The starting design is an antibody Fv that sits against a largely looped surface of its target, a regulator of chromosome condensation (RCC1) repeat-containing protein from Sharpea azabuensis. Every structure and binding outcome here is computed; none is measured.

The target: MAIAGGDAHSVGLRSDGTVVATGFNGQNACEVGDWTDIVAIDAASLVTAGVRSDGTVVTTDWALAEDIKGWTSIVDVRVSAGFIVGLRSDGTVVAAGVNTDGECNVWDWVNIKLPNRN

The starting design: VH: EVQLQQSGPELVKPGASVKMSCKASGYDFTRYLMHWNKQSHGKSLEWIGYINSFDGYTGYNHKFKGKATLTVDKSSSTAYMDVRTLTSEDSAVYYCGRRSDSGNHYWGQGTTLTVSS VL: DVLMTQTPLSLPVSLGDQASISCRSSQTLQYPYGSNLLEWYLQKPGQSPKLLIYKASNRASGVPDRFSGSGSGTDFTLKISRVEAEDLGVYYCFQSFYEPYTFGGGTKLEIK

Here is the predicted structure of the unmutated complex.
Amino acid sequence: MAIAGGDAHSVGLRSDGTVVATGFNGQNACEVGDWTDIVAIDAASLVTAGVRSDGTVVTTDWALAEDIKGWTSIVDVRVSAGFIVGLRSDGTVVAAGVNTDGECNVWDWVNIKLPNRN
Amino acid sequence: EVQLQQSGPELVKPGASVKMSCKASGYDFTRYLMHWNKQSHGKSLEWIGYINSFDGYTGYNHKFKGKATLTVDKSSSTAYMDVRTLTSEDSAVYYCGRRSDSGNHYWGQGTTLTVSS
Amino acid sequence: DVLMTQTPLSLPVSLGDQASISCRSSQTLQYPYGSNLLEWYLQKPGQSPKLLIYKASNRASGVPDRFSGSGSGTDFTLKISRVEAEDLGVYYCFQSFYEPYTFGGGTKLEIK
């Protein structure tokens, strides 16, 4: 079971690949009962994100969902207010969010590492 | 199949309280929030609040804080709403509902509350 | 509280017509970091509301493709390309971006 927390909500990943969320349901951050096949989670602000076993990403934030629709081979995810960072299985990083075309200095603060669970 | 079965109609006097139920089946009750909505006759809906079936965390519409109390019983997969100090303005159909970010929403059939002297 | 204003309040149609229903919110439902958390419901007489559209433009499971939602920010539209008898009833928009969550006042779709 993995745990992540946003501004006022907490998210737990269960061993069967389902997700439980509790706390403040701002912007539907806790409405994740339908999520299945999840292998990694993160939460921040009023957003919940998950990585599916097929390497795709789901999120409660619809604006980010369109930006990440084409992401593949993702093994881990980090979210913040208005942006998301995905770690690929080859160690490369992808990002999407509010100012992705011109900048994103928050990447310097993300602790990026290759997963060792394979 | 997902079902939300609400308790039957209630006819009560002003000043009383009523506790209505919403029994869930066909899914893992603890993975979802239960939302409650009120619909007065011939009017739109008002959101009352939600309760998280996992740990009982609640969020209330400020208009209903102190008026409605939401609880759950995980062992019976049932959500409850207690409405206190009833007046004629509380006469309405009350719905429980389960939501999800993927659009799989379910509503109970509604409980009709009539407050009459 | 976010006010949701629907227009028209009543929409008389003939079967087969195109119908369009508007919903305007008093505050944007699209923060820089948020989603358009706008839903459309249909309530037929004596029934619970049924979800048609979620997140402004996604059809719920089983909803015919003649229903479409569009819009962002403060202005949202539900369109029905060819009205059928089963589409008659009261339509509500609903926002879940800001607590308290709020419904529009409803639009009754009815036969001329």

Numbering runs sequentially along each chain. Binder residues are labelled heavy or light, and the rest belong to the target.

The heavy chain surrounds the acidic Glu31 and Asp34 with salt bridges and hydrogen bonds, and reaches along the stretch from Ala21 to Asn25. The light chain meets Gln27, Asn28 and Trp62. Each candidate is compared with the incumbent, our best design so far.

We begin with heavy N52Y, and predicted binding is far weaker. Heavy Asn52, in CDR-H2, hydrogen bonds to the Ala21 backbone and rests against Thr22. The candidate cannot be placed reliably, but a bulky ring probably cannot reproduce the amide's close approach.

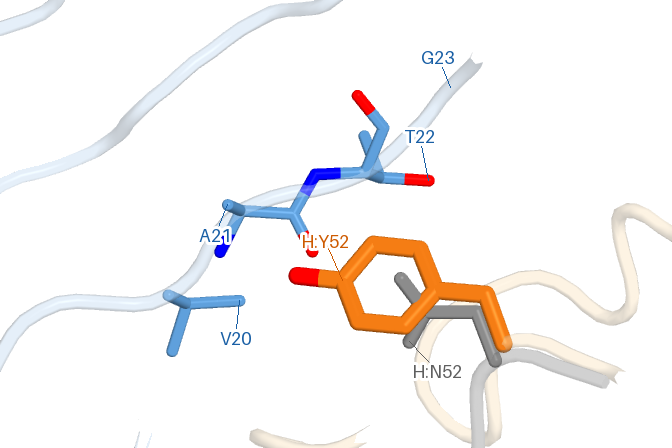
Heavy N52Y, laid onto the earlier pose near target Ala21 and Thr22, with the old side chain gray, the new orange and the target blue. These views use one predicted model apiece and draw its polar contacts as dashes; the discussion ignores those that don't recur across predictions.

Heavy N52L is also predicted to bind far worse, with no dependable pose. Leucine is near asparagine in size, but its side chain cannot hydrogen bond. That suggests the Ala21 backbone needs a polar partner, whatever the bulk.

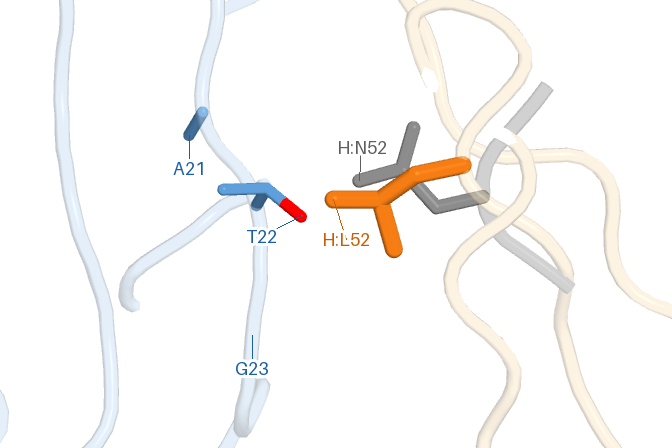
Heavy N52L near target Ala21, Thr22 and Gly23.

With light Y33L, predicted affinity is essentially unchanged. The CDR-L1 tyrosine lies against Gly82 and Val98, whereas leucine only grazes Ala63 and Val98, and light Ser35 stops packing against Trp62. These contacts seem to contribute little. We keep the tyrosine.

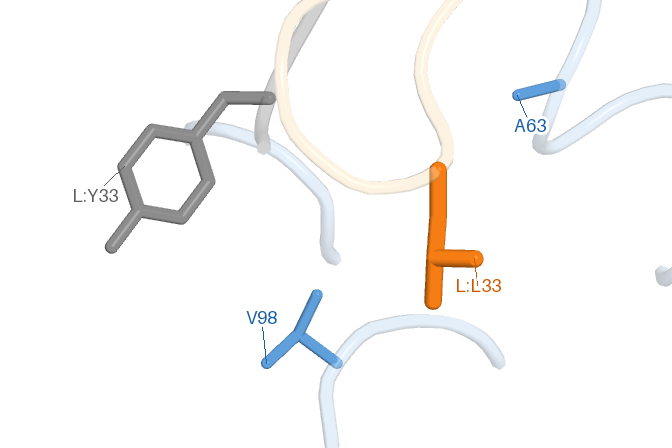
Light Y33L near target Ala63 and Val98, with the old binder laid onto the new pose.

Heavy S100W makes the modelled interaction much weaker. The CDR-H3 serine nestles against Asp34 and hydrogen bonds to it. No trustworthy pose emerges with tryptophan, whose large indole plausibly crowds the polar groups around that carboxylate.

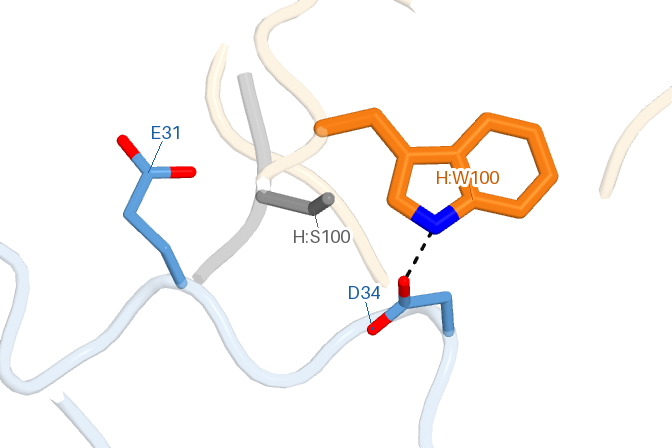
Heavy S100W near target Glu31 and Asp34.

Heavy R31S + heavy Y32L + heavy N52Y + light Y101K is far less likely to bind, by the model. The original residues hydrogen bond to Gly33, Asp34, Trp35, Ala21 and Asn25; the new arrangement is uncertain. Heavy N52Y is damaging alone, so we learn little about its companions.

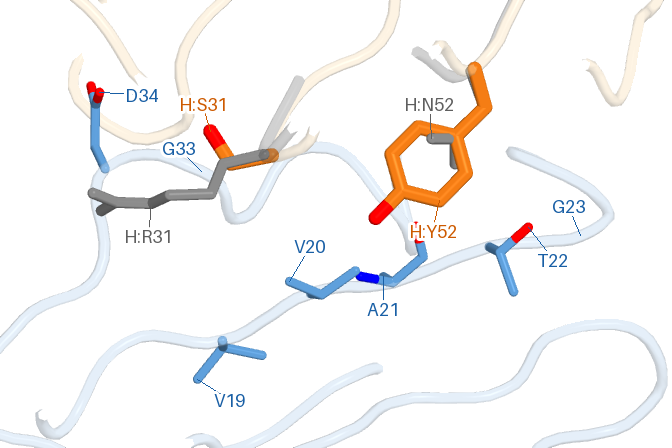
Heavy R31S and heavy N52Y, laid onto the earlier pose near target Ala21, Thr22, Gly33 and Asp34.

For heavy Y50H + heavy R99N + light F97T + light E99I, predicted affinity decreases sharply. Heavy Tyr50 hydrogen bonds to the Asn25 backbone, heavy Arg99 pairs with Glu31, and light Phe97 and light Glu99 touch Gln27 and Phe24 respectively. With no reliable pose and everything changed together, we cannot assign blame.

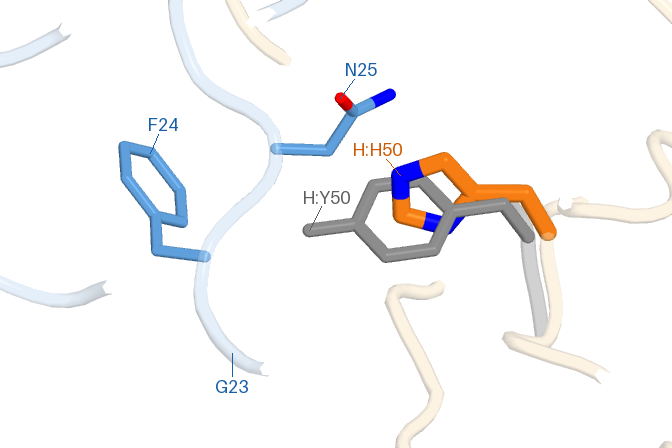
Heavy Y50H near target Gly23, Phe24 and Asn25.

Now heavy R31S alone: predicted binding is weaker. This CDR-H1 arginine lies against Thr18 and Gly33 and hydrogen bonds to the backbone of Gly33 and Trp35. Serine bonds to Arg14 instead, and light Tyr31 gains contact with Gln27. Apparently neither compensates for losing arginine's reach.

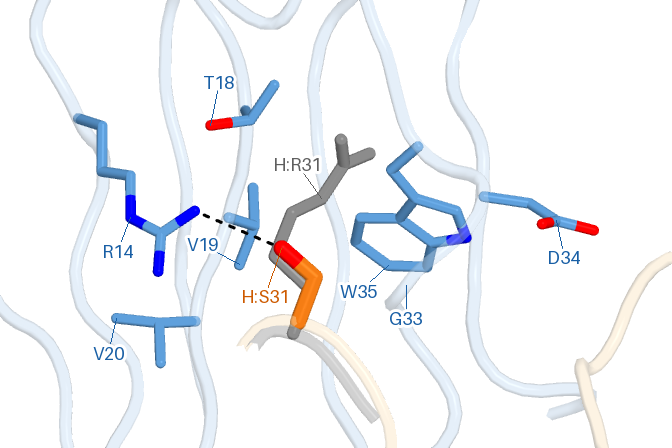
Heavy R31S near target Arg14, Thr18, Gly33 and Trp35.

Heavy D55N + heavy R98H + heavy N104K + light Y101N is predicted to bind much worse. The mutations replace the partners of Thr22 (heavy Asp55), Asp34 (heavy Arg98 and heavy Asn104) and Asn25 (light Tyr101). The replacements are polar too, but geometry may matter as much as polarity. The pose is unresolved, and no mutation is isolated.

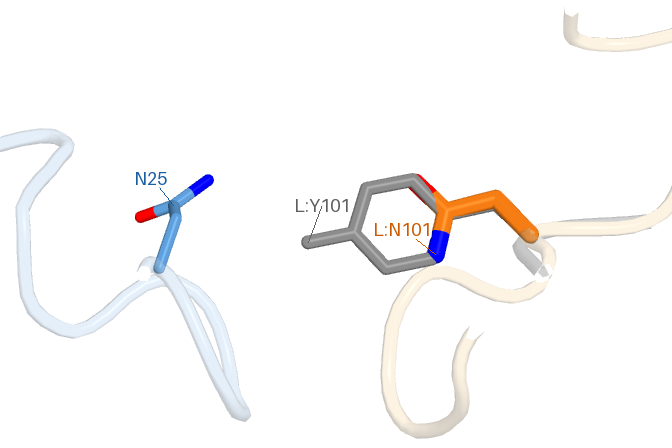
Light Y101N, laid onto the earlier pose near target Asn25.

With heavy R31Y, the modelled interaction gets weaker. Tyrosine rests on Arg14 and Thr18 but makes none of arginine's backbone hydrogen bonds. Heavy Asp28 also loses its salt bridge to Arg14, and heavy Asp101 its contact with Thr60. Ring packing seems a poor substitute here.

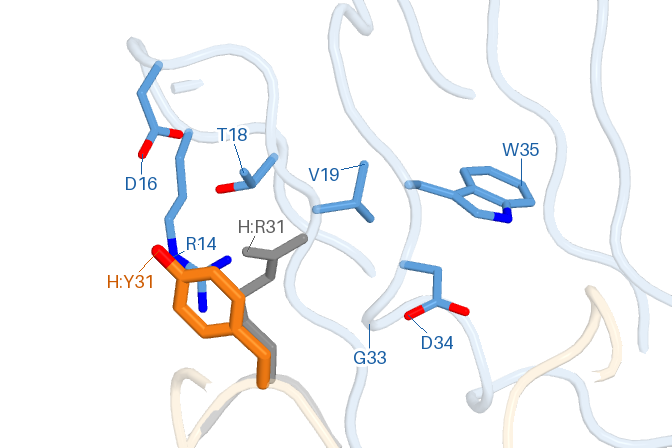
Heavy R31Y near target Arg14, Thr18, Gly33 and Trp35.

Heavy R31K follows, and predicted affinity decreases steeply. Lysine keeps the charge, yet yields no credible pose. All the replacements at this position suggest that arginine's branched guanidinium matters for bonding to the target backbone, though the contacts do not explain why lysine fares worst.

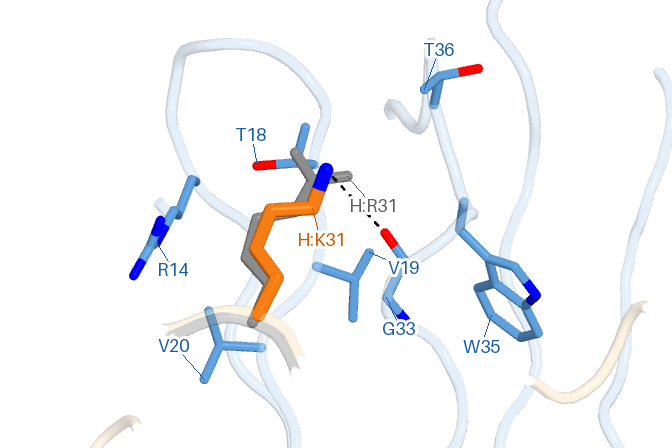
Heavy R31K near target Thr18, Gly33 and Trp35.

Heavy Y57G leaves the design much less likely to bind, by the model. The CDR-H2 tyrosine covers Gly23 and Phe24. Glycine offers no side chain to that stretch and may loosen the loop, although we have no firm pose to check.

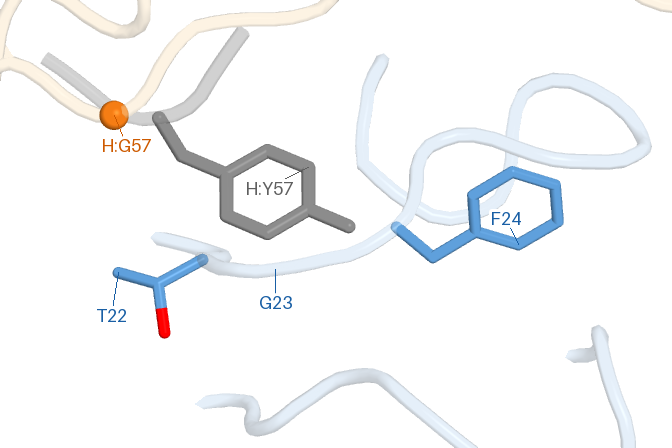
Heavy Y57G near target Thr22, Gly23 and Phe24.

For light S96H, predicted binding is far weaker. This CDR-L3 serine hydrogen bonds to Asn28, and the histidine candidate has no well-defined pose. Histidine can hydrogen bond too, so the likelier problem is its size or geometry.

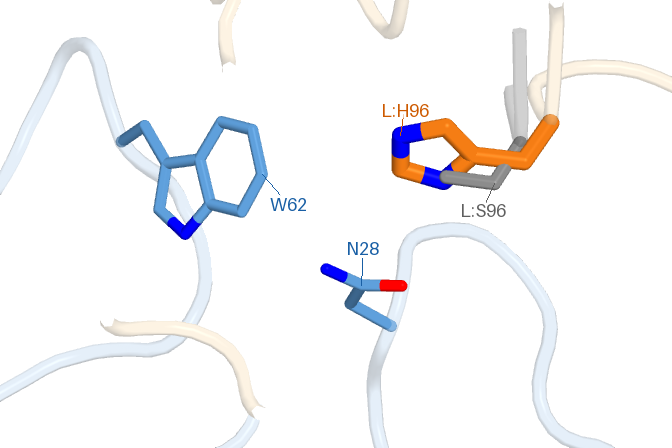
Light S96H near target Asn28 and Trp62.

Next door, light F97S is predicted to bind better. Phenylalanine presses on Gln27, while serine hardly reaches it, and light Tyr31 now settles against Gln27 and Leu46. Removing the ring may let the light chain seat differently. The gain comes despite lost contacts between heavy Arg31 and Gly33, heavy Asp101 and Trp35, and light Tyr33 and Val98. This candidate becomes the incumbent.

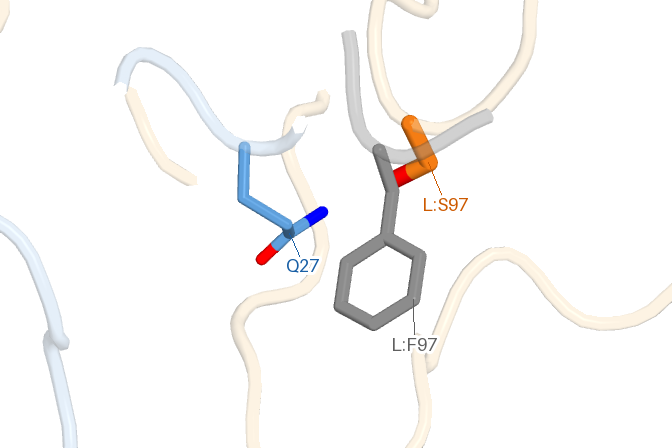
Light F97S near target Gln27.

On that background, light Y31W leaves predicted affinity about level. Tryptophan covers Gln27 and Leu46 just as tyrosine does, and light Tyr33 regains Val98. Either aromatic ring seems adequate, so the incumbent stays.

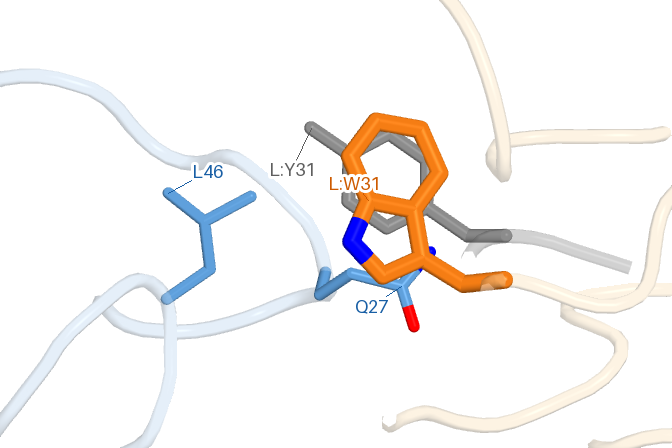
Light Y31W near target Gln27 and Leu46.

With heavy Y32F + heavy Y57N + light S35N + light N58G, the modelled interaction gets stronger. Heavy Phe32 still lies against Gly33 and Asp34, without the tyrosine's hydrogen bonds. Heavy Asn57 trades ring packing for a hydrogen bond to the Gly23 backbone, which a glycine there has no side chain to make.

Light Asn35 keeps serine's hydrogen bonds to Gln27 and the Trp62 backbone, adds another to the Thr60 backbone, and fits against Asp61 and Trp62. Light Gly58 largely gives up asparagine's contact with Trp62. Elsewhere, heavy Arg31 packs against Gly33 again, while heavy Arg98 loses its salt bridge to Asp34. The new backbone bonds may help, but no mutation can take individual credit. All four pass into the new incumbent.

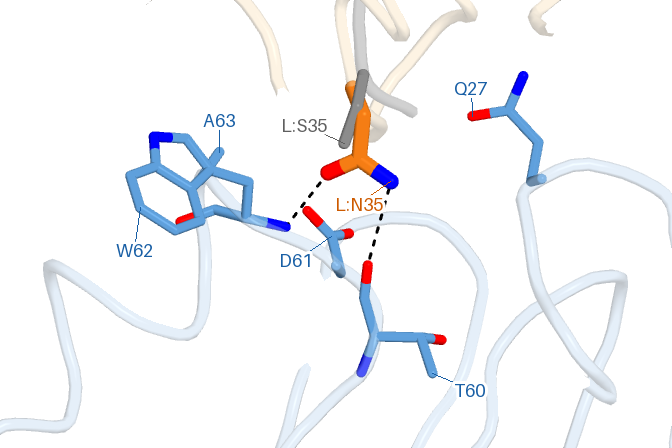
Light S35N near target Gln27, Thr60, Asp61 and Trp62.

Heavy L33N + heavy D101S + heavy N104S + light Y31L is predicted to bind far worse. In the incumbent, heavy Leu33 lies against Asn25 and Cys30, heavy Asp101 engages Asn28, Glu31 and Thr60, heavy Asn104 bonds to Asp34, and light Tyr31 covers Gln27 and Leu46. Shorter or less hydrophobic side chains could weaken several of these contacts, but the model settles on no convincing pose.

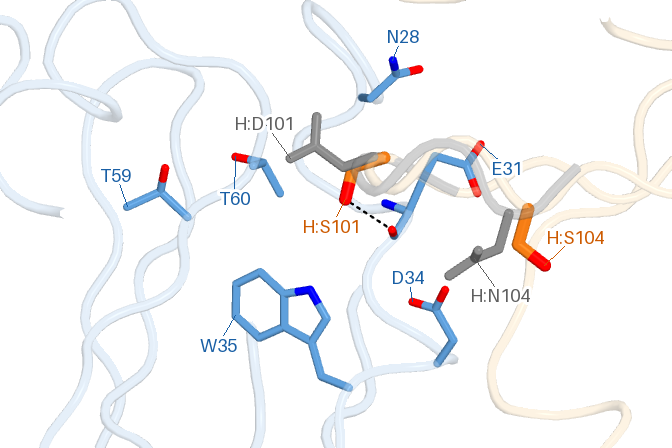
Heavy D101S and heavy N104S near target Asn28, Glu31, Asp34 and Thr60.

The best design overall therefore carries heavy Y32F + heavy Y57N + light S35N + light N58G + light F97S. Its predicted binding is far stronger than the starting design's, with moderate confidence in the modelled interface.

The final design: VH: EVQLQQSGPELVKPGASVKMSCKASGYDFTRFLMHWNKQSHGKSLEWIGYINSFDGNTGYNHKFKGKATLTVDKSSSTAYMDVRTLTSEDSAVYYCGRRSDSGNHYWGQGTTLTVSS VL: DVLMTQTPLSLPVSLGDQASISCRSSQTLQYPYGNNLLEWYLQKPGQSPKLLIYKASGRASGVPDRFSGSGSGTDFTLKISRVEAEDLGVYYCFQSSYEPYTFGGGTKLEIK

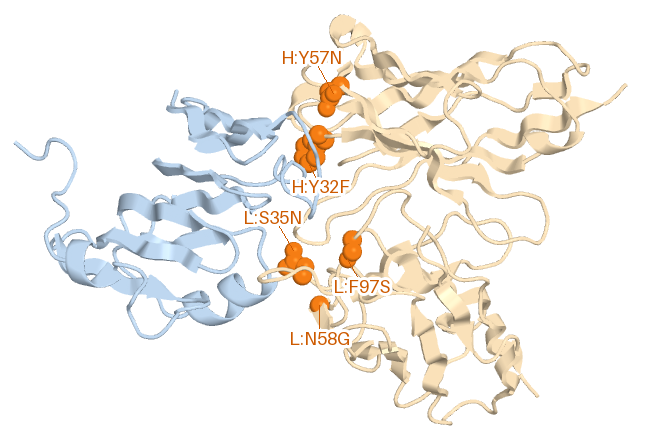
The final complex, with the target pale blue, the binder pale orange and side chains that differ from the start as orange spheres.

So what does this target want? The predictions favor polar side chains that reach its exposed backbone: arginine at heavy 31 for Gly33, and asparagine at heavy 52 for Ala21. Asparagines at heavy 57, facing Gly23, and light 35, facing Thr60 and Trp62, fit that pattern, though they are supported only as part of a group.

The predictions also favor compact hydrogen-bonding partners for Asp34 and Asn28, notably the serines at heavy 100 and light 96. The best model retains heavy Asp101 against Asn28 and Glu31, and heavy Asn104 against Asp34, though neither is tested alone. Near Gln27, serine is preferred to phenylalanine at light 97, with tyrosine or tryptophan at light 31.

By these predictions, we should avoid bulky rings at heavy 52, heavy 100 and light 96, leucine at heavy 52, glycine at heavy 57, and replacing heavy Arg31, even with lysine.